# Design review of a nanobody against a tail assembly chaperone

The starting design is a 118-residue nanobody that finds no reliable modelled position on its target, a tail assembly chaperone (possibly a single domain of it). All structures and binding effects described here are computed, not measured.

Target sequence: MKLDDIRAAAEAKYGSLDIEVGDKTVRLLNALRLPKAKRDQIAALQDSLKAEGADQEEIMRELIRVAADTKAGGDLLVKAIGDDLTVMAEVLAEYGKRTQVGEASA

Starting nanobody: EVQLVESGGGLVQAGGSLRLSCAASGFTNDPLFSGWYRQAPGKQRVVVASITLGGSTEYPDSVKGRFTISRDNAKNTVYLQMNSLKPEDTAVYYCAKAYFYRDRYDHWGQGTQVTVSS

Modelled complex:
């Protein structure tokens, strides 16, 4: 089995989330595909949501920025969402779904 | 300090309905995901409903159309309305919250028993 075959399988299973903003596409990389430093940033941001007095909106904006494949793309998406907490939550919910490998069953 | 408390379980006849409640306390922010899970004797715990902070819901096929998750942010409470109950719905039902899917479920309740008799 070639490394490129394993890499292709990982991309298919842990695909990125593409969001169209106007005529541009912003890509949020699956957290398992991010460098360790960015994975650690995401974990730290998630932990900070638990802290008393945490600024939930700003932490959610930073989660989007860290997940974006480019700084310009992340900033574009954050600006387009603005202060709409429900849209932020739905973007992060969709992103989180793609990060999770297992599926629920009953 | 963080607590999730389930209530509303009990014994019900097949075809009946129950409404479960999950009261949350000790959170400084709302987690992005809330969910209901169940565990039947000798089986693994499985999800039966989830809801995001933005209100989007998901259900497995086994309960879709019968179960409805909802939330009341003012009361920090998540509900599960269970209609058309079947004996196979018999389980301990747990609520859980997660700040992000990748961190698994950060907090769990103690569970409430639901028993559906034929």
């Amino acid at each position: 089995m070639k490394l490129d075959d394993i890499r292709a399988a990982a991309e298919a299973k842990y695909g990125s989330l593409d969001i169209e903003v106007g005529d541009k596409t912003v890509r949020l990389l699956n957290a398992l595909r991010l460098p360790k430093a960015k994975r650690d940033q995401i974990a730290a941001l998630q932990d900070s949501l638990k802290a008393e007095g945490a600024d939930q909106e700003e932490i959610m904006r930073e989660l989007i920025r860290v997940a974006a494949d480019t700084k310009a793309g992340g900033d574009l998406l954050v600006k387009a969402i603005g202060d709409d907490l429900t849209v932020m939550a739905e973007v992060l919910a969709e992103y989180g779904k793609r990060t999770q490998v297992g599926e629920a069953s009953a | 300090e963080v607590q999730l408390v389930e209530s509303g379980g009990g014994l019900v006849q097949a075809g009946g309905s129950l409404r479960l409640s999950c009261a949350a306390s000790g959170f400084t922010n709302d987690p992005l995901f809330s969910g209901w899970y169940r565990q039947a004797p000798g089986k693994q715990r499985v999800v039966v409903a989830s809801i995001t902070l933005g209100g989007s819901t998901e259900y497995p096929d086994s309960v879709k159309g019968r179960f409805t998750i909802s939330r009341d942010n003012a009361k920090n409470t998540v509900y599960l309305q269970m209609n058309s109950l079947k004996p196979e719905d018999t389980a301990v039902y747990y609520c859980a919250k997660a700040y992000f899917y990748r961190d698994r479920y950060d907090h769990w309740g103690q569970g409430t028993q639901v028993t559906v008799s034929s």

Residues are numbered sequentially along each chain, not by an antibody scheme. Each candidate mutates the incumbent, the best nanobody so far.

1. Tyr99Trp/Phe100Leu changes two CDR3 residues that have no established contacts. The pair is predicted to improve binding and becomes the incumbent. A pose emerges, with Trp99 against target Leu49 and Lys50, and Leu100 against target Gln46. The broad indole may anchor the loop on this helix, though either mutation could be responsible.

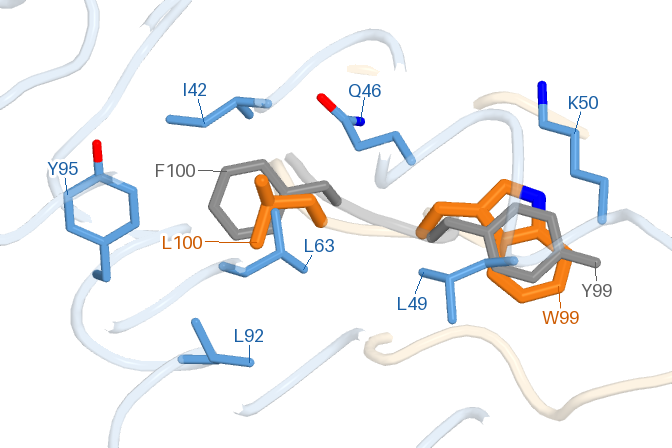
Tyr99Trp/Phe100Leu near target Gln46, Leu49 and Lys50, with old side chains gray, new ones orange and target residues blue. Dashes in these pictures mark polar contacts in a single prediction; the text follows the consensus of the predictions, so the two can differ.

2. Asn29Phe replaces a CDR1 residue that hydrogen-bonds to the backbone of target Leu49 and rests on target Gln56. The candidate is predicted to bind far worse and is dropped. It has no dependable pose, perhaps because this arrangement relies on a hydrogen bond that a phenyl ring cannot make.

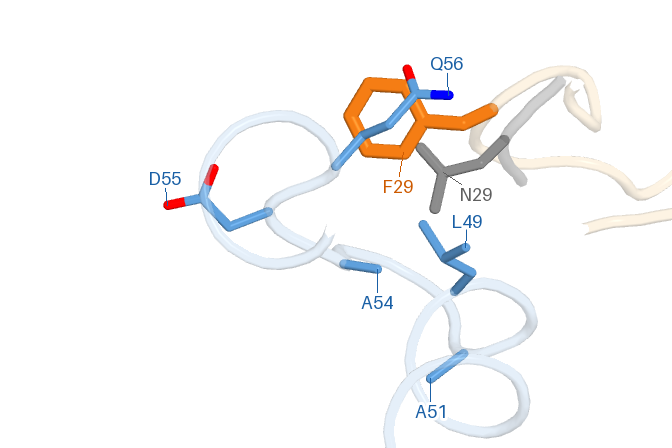
Asn29Phe beside target Leu49 and Gln56.

3. Leu53Phe/Ser56Arg/Arg102His/Tyr105His spans CDR2 and CDR3. Leu53 touches target Ala89, Ser56 hydrogen-bonds to target Glu90, Arg102 lies against the like-charged target Lys97, and Tyr105 grazes the target's tail. Predicted binding weakens sharply, so the incumbent stays. No clear pose remains. Larger CDR2 side chains might crowd the target helix, but no mutation is isolated.

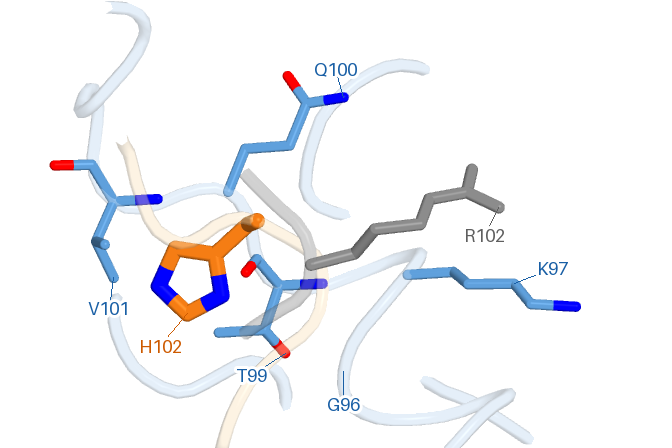
Arg102His overlaid on the earlier pose, near target Lys97 and Gln100.

4. Leu32Ile reshapes a CDR1 side chain lying on target Ala89, Leu92 and Ala93. It is predicted to strengthen binding and is kept. Ile32 has the same partners, while binder Leu100 now reaches target Leu92. Branching closer to the backbone probably fits this hydrophobic patch more snugly.

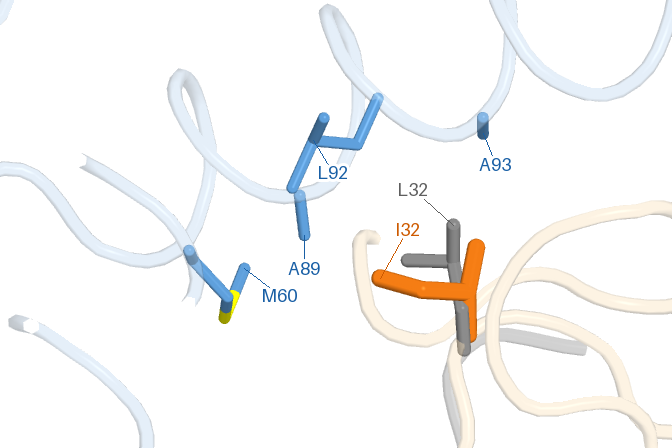
Leu32Ile with target Ala89, Leu92 and Ala93.

5. Asn29Phe returns on the Ile32 background, where Asn29 still bonds to the backbone of target Leu49 and touches target Gln56. The mutation is predicted to impair binding severely and is discarded. The pose again becomes uncertain, suggesting that Ile32 cannot make up for the missing bond.

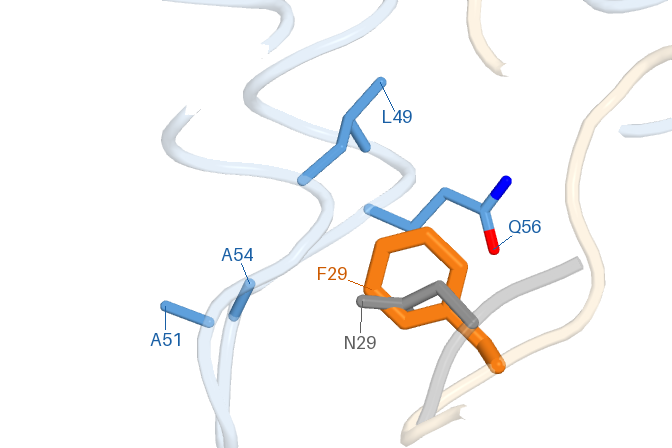
Asn29Phe overlaid on the earlier pose, near target Leu49 and Gln56.

6. Gly54Phe/Trp99Gln/Arg102Glu/Asp103Gln alters a glycine whose backbone bonds to target Glu90, the tryptophan on target Leu49 and Lys50, the arginine beside target Lys97, and an aspartate brushing target Gln100. Much worse binding is predicted, and the incumbent stands. The nanobody cannot be placed with confidence. Any relief of charge repulsion is presumably outweighed, perhaps by added bulk in CDR2 or loss of the indole.

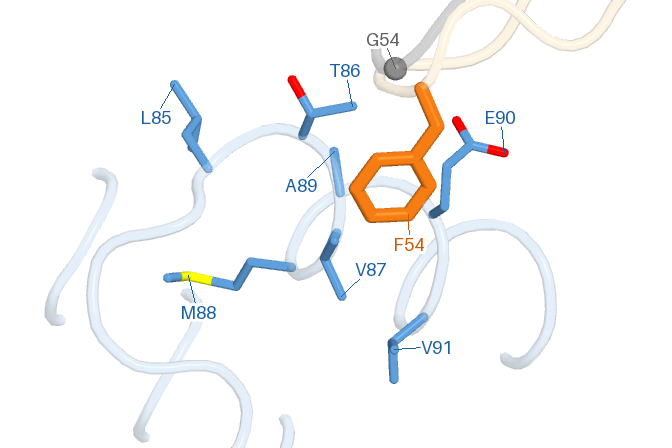
Gly54Phe overlaid on the earlier pose, near target Thr86, Ala89 and Glu90.

7. Asp30Tyr/Leu100Phe/Tyr101Gly/Arg102Pro mostly concerns CDR3. Asp30 bonds through its backbone to target Gln56, and Leu100 touches target Gln46 and Leu92. Tyr101 lies among target Ala31, Ile42, Gln46 and Thr99, and Arg102 meets target Lys97. The set is predicted to weaken binding and is not kept. Tyr30 retains the backbone bond and Phe100 adds target Leu63 and Tyr95, but Gly101 only skims target Gln100, where Pro102 also rests. Binder Phe33 leaves target Gly96 and Lys97. The lost packing may outweigh the gains.

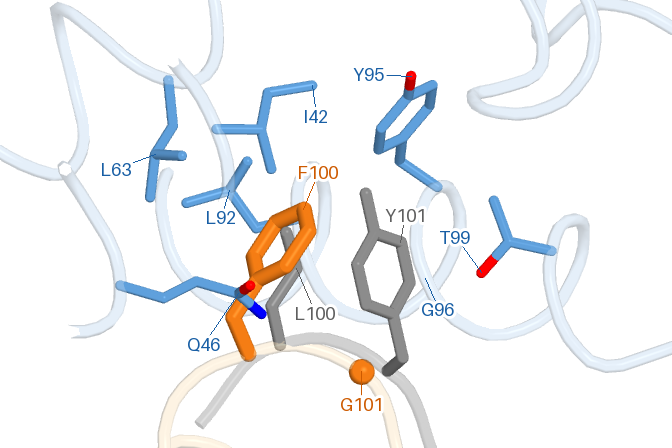
Leu100Phe/Tyr101Gly among target Ile42, Gln46, Leu92 and Tyr95.

8. Asn29Phe/Asp30Lys/Tyr101His/Asp106Leu changes the CDR1 residues bonded to target Leu49 and Gln56, the tyrosine between target Ile42 and Thr99, and an aspartate with no lasting contact. This candidate is predicted to bind better and takes over as incumbent. The pose shifts: Phe29 rests on target Leu49, whose backbone now bonds to binder Thr28, and Lys30 keeps the backbone bond to target Gln56. His101 hydrogen-bonds to target Thr99 and touches target Gly96 and Gln100. Binder Trp99 gains packing, while binder Ile32 and Phe33 lose some. Thr28 inheriting the hydrogen bond may explain why Phe29 is now tolerated, but the gain belongs to the whole set.

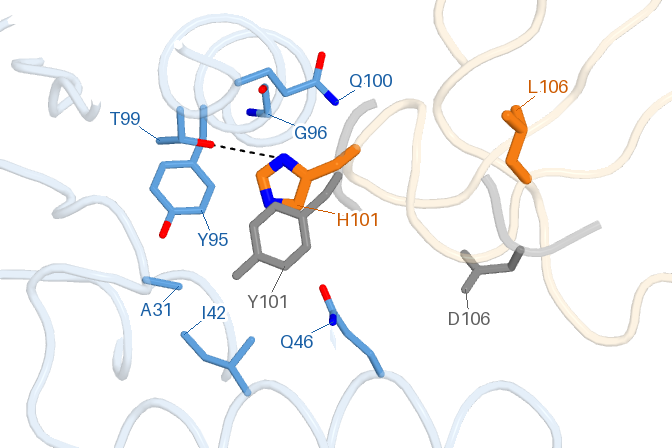
Tyr101His/Asp106Leu, with target Gly96, Thr99 and Gln100.

9. Arg102Pro replaces an arginine that now forms a salt bridge with target Glu103. It is predicted to weaken binding greatly, so arginine stays. The pose moves, Pro102 finds no stable partner, and binder His101 loses target Gln100. Both the missing charge and proline's restricted backbone could contribute.

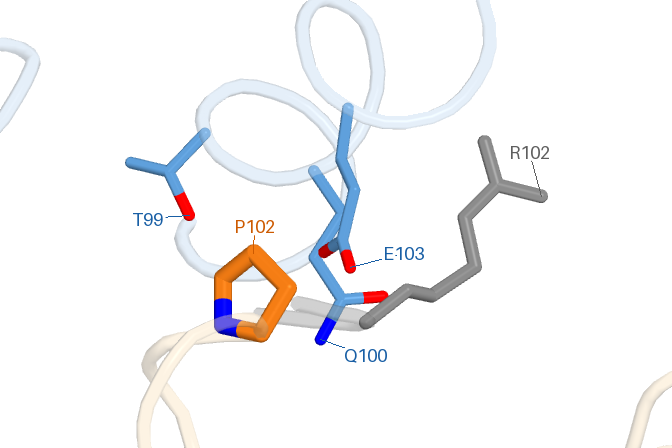
Arg102Pro near target Gln100 and Glu103, with the old binder overlaid on the new pose.

10. Thr52Asn swaps a CDR2 residue that hydrogen-bonds to target Glu90 and touches target Ala93. The prediction is far worse binding, and the incumbent holds. No convincing pose survives. Asparagine is also polar, but probably cannot reproduce the placement of threonine's hydroxyl and methyl groups.

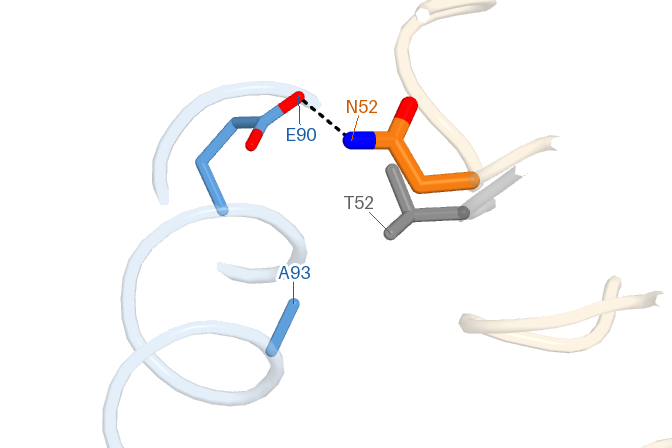
Thr52Asn beside target Glu90 and Ala93.

11. Arg104Glu reverses the charge of a CDR3 residue salt-bridged to target Asp47. Binding is predicted to improve, and the mutation is carried forward. Glu104 hydrogen-bonds to target Gln46, binder Phe33 gains target Ala93 and Lys97, and binder Ile32 releases target Leu92. The shorter side chain may let the loops settle in a way that is worth more than an exposed salt bridge.

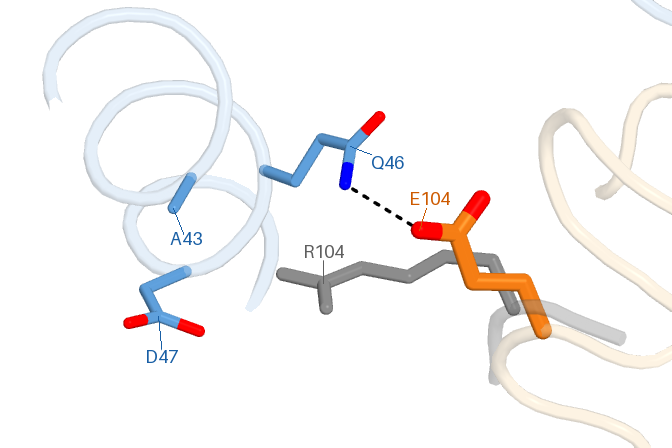
Arg104Glu beside target Gln46 and Asp47.

12. Phe33Tyr/Trp99Tyr/Leu100Phe/Asp103Gly involves CDR1 and CDR3. Phe33 sits on target Ala93 and Lys97, while Trp99 spans target Gln46, Leu49, Gln56, Met60 and Leu63. Leu100 meets target Leu92, Tyr95 and Gly96, and Asp103 bonds to target Gln100. The combination is predicted to impair binding heavily and is set aside. Without a trustworthy pose, contacts cannot show which change matters.

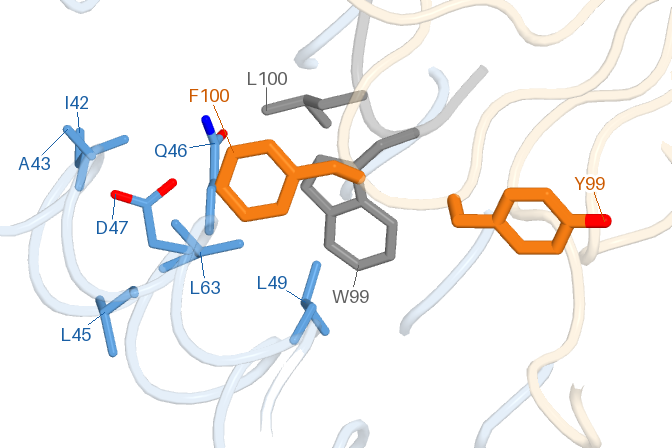
Trp99Tyr/Leu100Phe overlaid on the earlier pose, near target Gln46, Leu49 and Leu63.

13. Thr28Tyr/Trp99Val/His101Ser/Asp103His replaces the same tryptophan and the hydrogen-bond partners of target Leu49, Thr99 and Gln100. The candidate is predicted to bind much worse and goes no further. Tyr28 lies on target Lys50 through Glu52, and Val99 reaches only target Gln46 and Leu49. Ser101 bonds through its backbone to target Gln100, which His103 merely brushes. Thinner hydrophobic packing and lost hydrogen bonds probably share the cost.

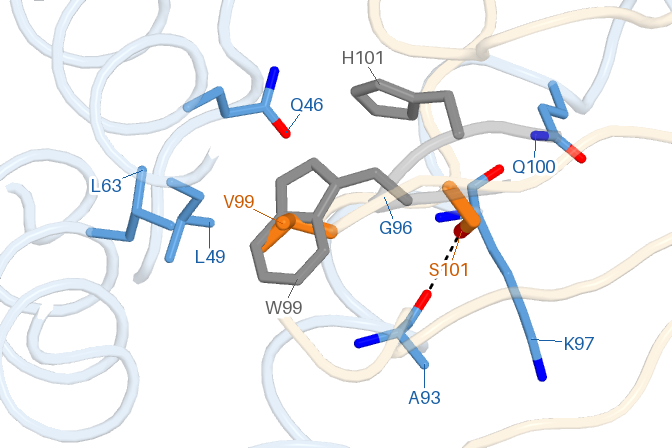
Trp99Val/His101Ser with target Gln46, Leu49 and Gln100.

14. Gly54Arg adds a side chain where the binder backbone bonds to target Glu90. Predicted binding is far weaker, so glycine remains. No reliable pose is found, despite the possible charge pairing. The turn may need glycine's small size or unusual backbone angles.

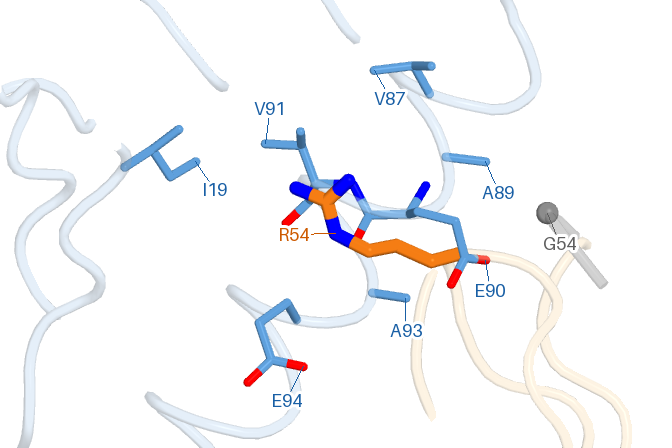
Gly54Arg overlaid on the earlier pose, near target Glu90 and Glu94.

15. Asp103Trp exchanges an aspartate hydrogen-bonded to target Gln100. It is predicted to impair binding and is not adopted. Trp103 leans on that glutamine, but binder His101 loses it, and binder Phe33 leaves target Ala93 and Lys97. New packing on target Leu92 and Thr99 apparently does not compensate.

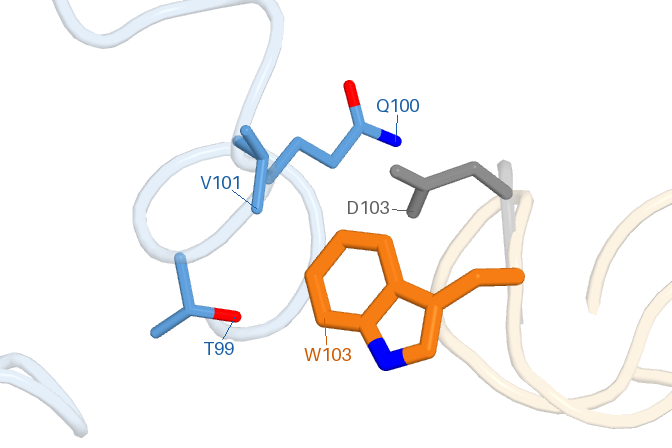
Asp103Trp beside target Thr99, Gln100 and Val101.

16. Gly54Trp puts an aromatic residue at the backbone contact with target Glu90. This is predicted to weaken binding drastically, leaving the incumbent in place. As with arginine, the pose is unresolved, which suggests a limit of space or backbone shape more than charge.

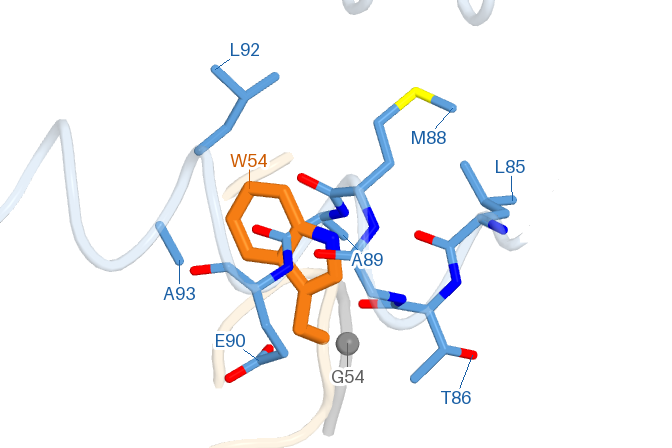
Gly54Trp overlaid on the earlier pose, near target Thr86, Ala89 and Glu90.

17. Thr28Gln/His101Tyr changes the threonine bonded to the backbone of target Leu49 and the histidine bonded to target Thr99. The pair is predicted to bind far worse and is rejected. Gln28 touches target Lys50, and Tyr101 touches target Ala31 and Thr99, but neither keeps its hydrogen bond. Binder Glu104 and Tyr105 also lose their bonds to target Gln46. This pose seems to depend on that polar network.

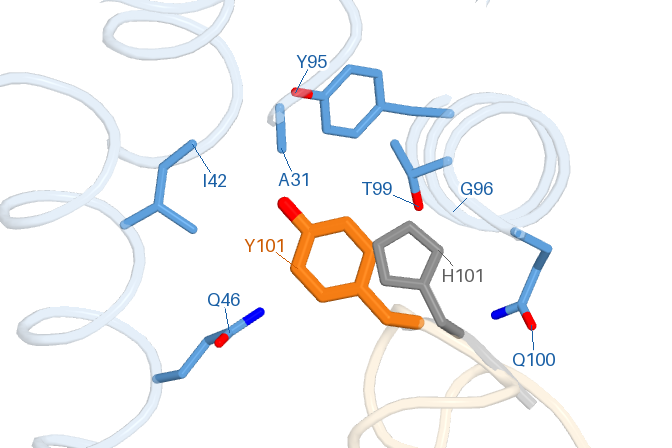
His101Tyr among target Ala31, Gln46, Thr99 and Gln100.

The best design overall is candidate 11, carrying Asn29Phe/Asp30Lys/Leu32Ile/Tyr99Trp/Phe100Leu/Tyr101His/Arg104Glu/Asp106Leu. It is predicted to bind far better than the start, with moderate confidence in the modelled interface.

Final nanobody: EVQLVESGGGLVQAGGSLRLSCAASGFTFKPIFSGWYRQAPGKQRVVVASITLGGSTEYPDSVKGRFTISRDNAKNTVYLQMNSLKPEDTAVYYCAKAWLHRDEYLHWGQGTQVTVSS

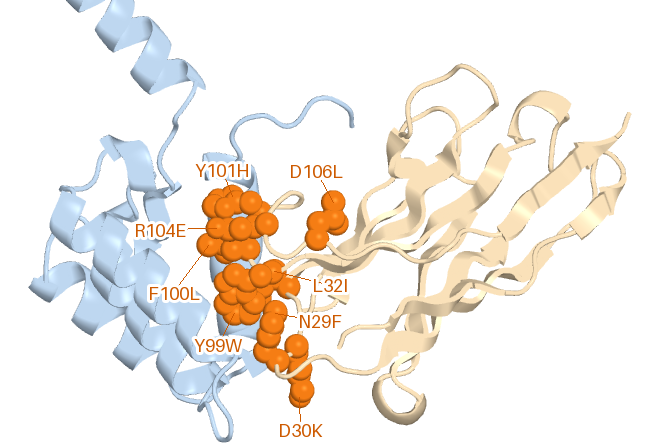
The final complex, with the target pale blue, the binder pale orange and side chains that differ from the start as orange spheres.

Against this target, the predictions favor a hydrophobic center bordered by hydrogen bonds. Binder Trp99 supplies a large aromatic surface for target Leu49, Met60 and Leu63. Binder Ile32, Phe33 and Leu100 provide nonpolar cover for the target helix from Leu92 to Lys97. Around them, the favored binder residues are compact Thr52, Gly54 and Ser56 at target Glu90, polar His101, Arg102 and Asp103 at target Thr99 and Gln100, and Glu104 and Tyr105 at target Gln46. The backbone of target Leu49 appears to need a hydrogen-bond partner, first binder Asn29 and finally Thr28.

The predictions argue against bulk at binder position 54, proline at 102, tryptophan at 103 and even the modest Thr52Asn. Replacing binder Trp99 or His101 also looks risky, although that evidence comes only from combined mutations.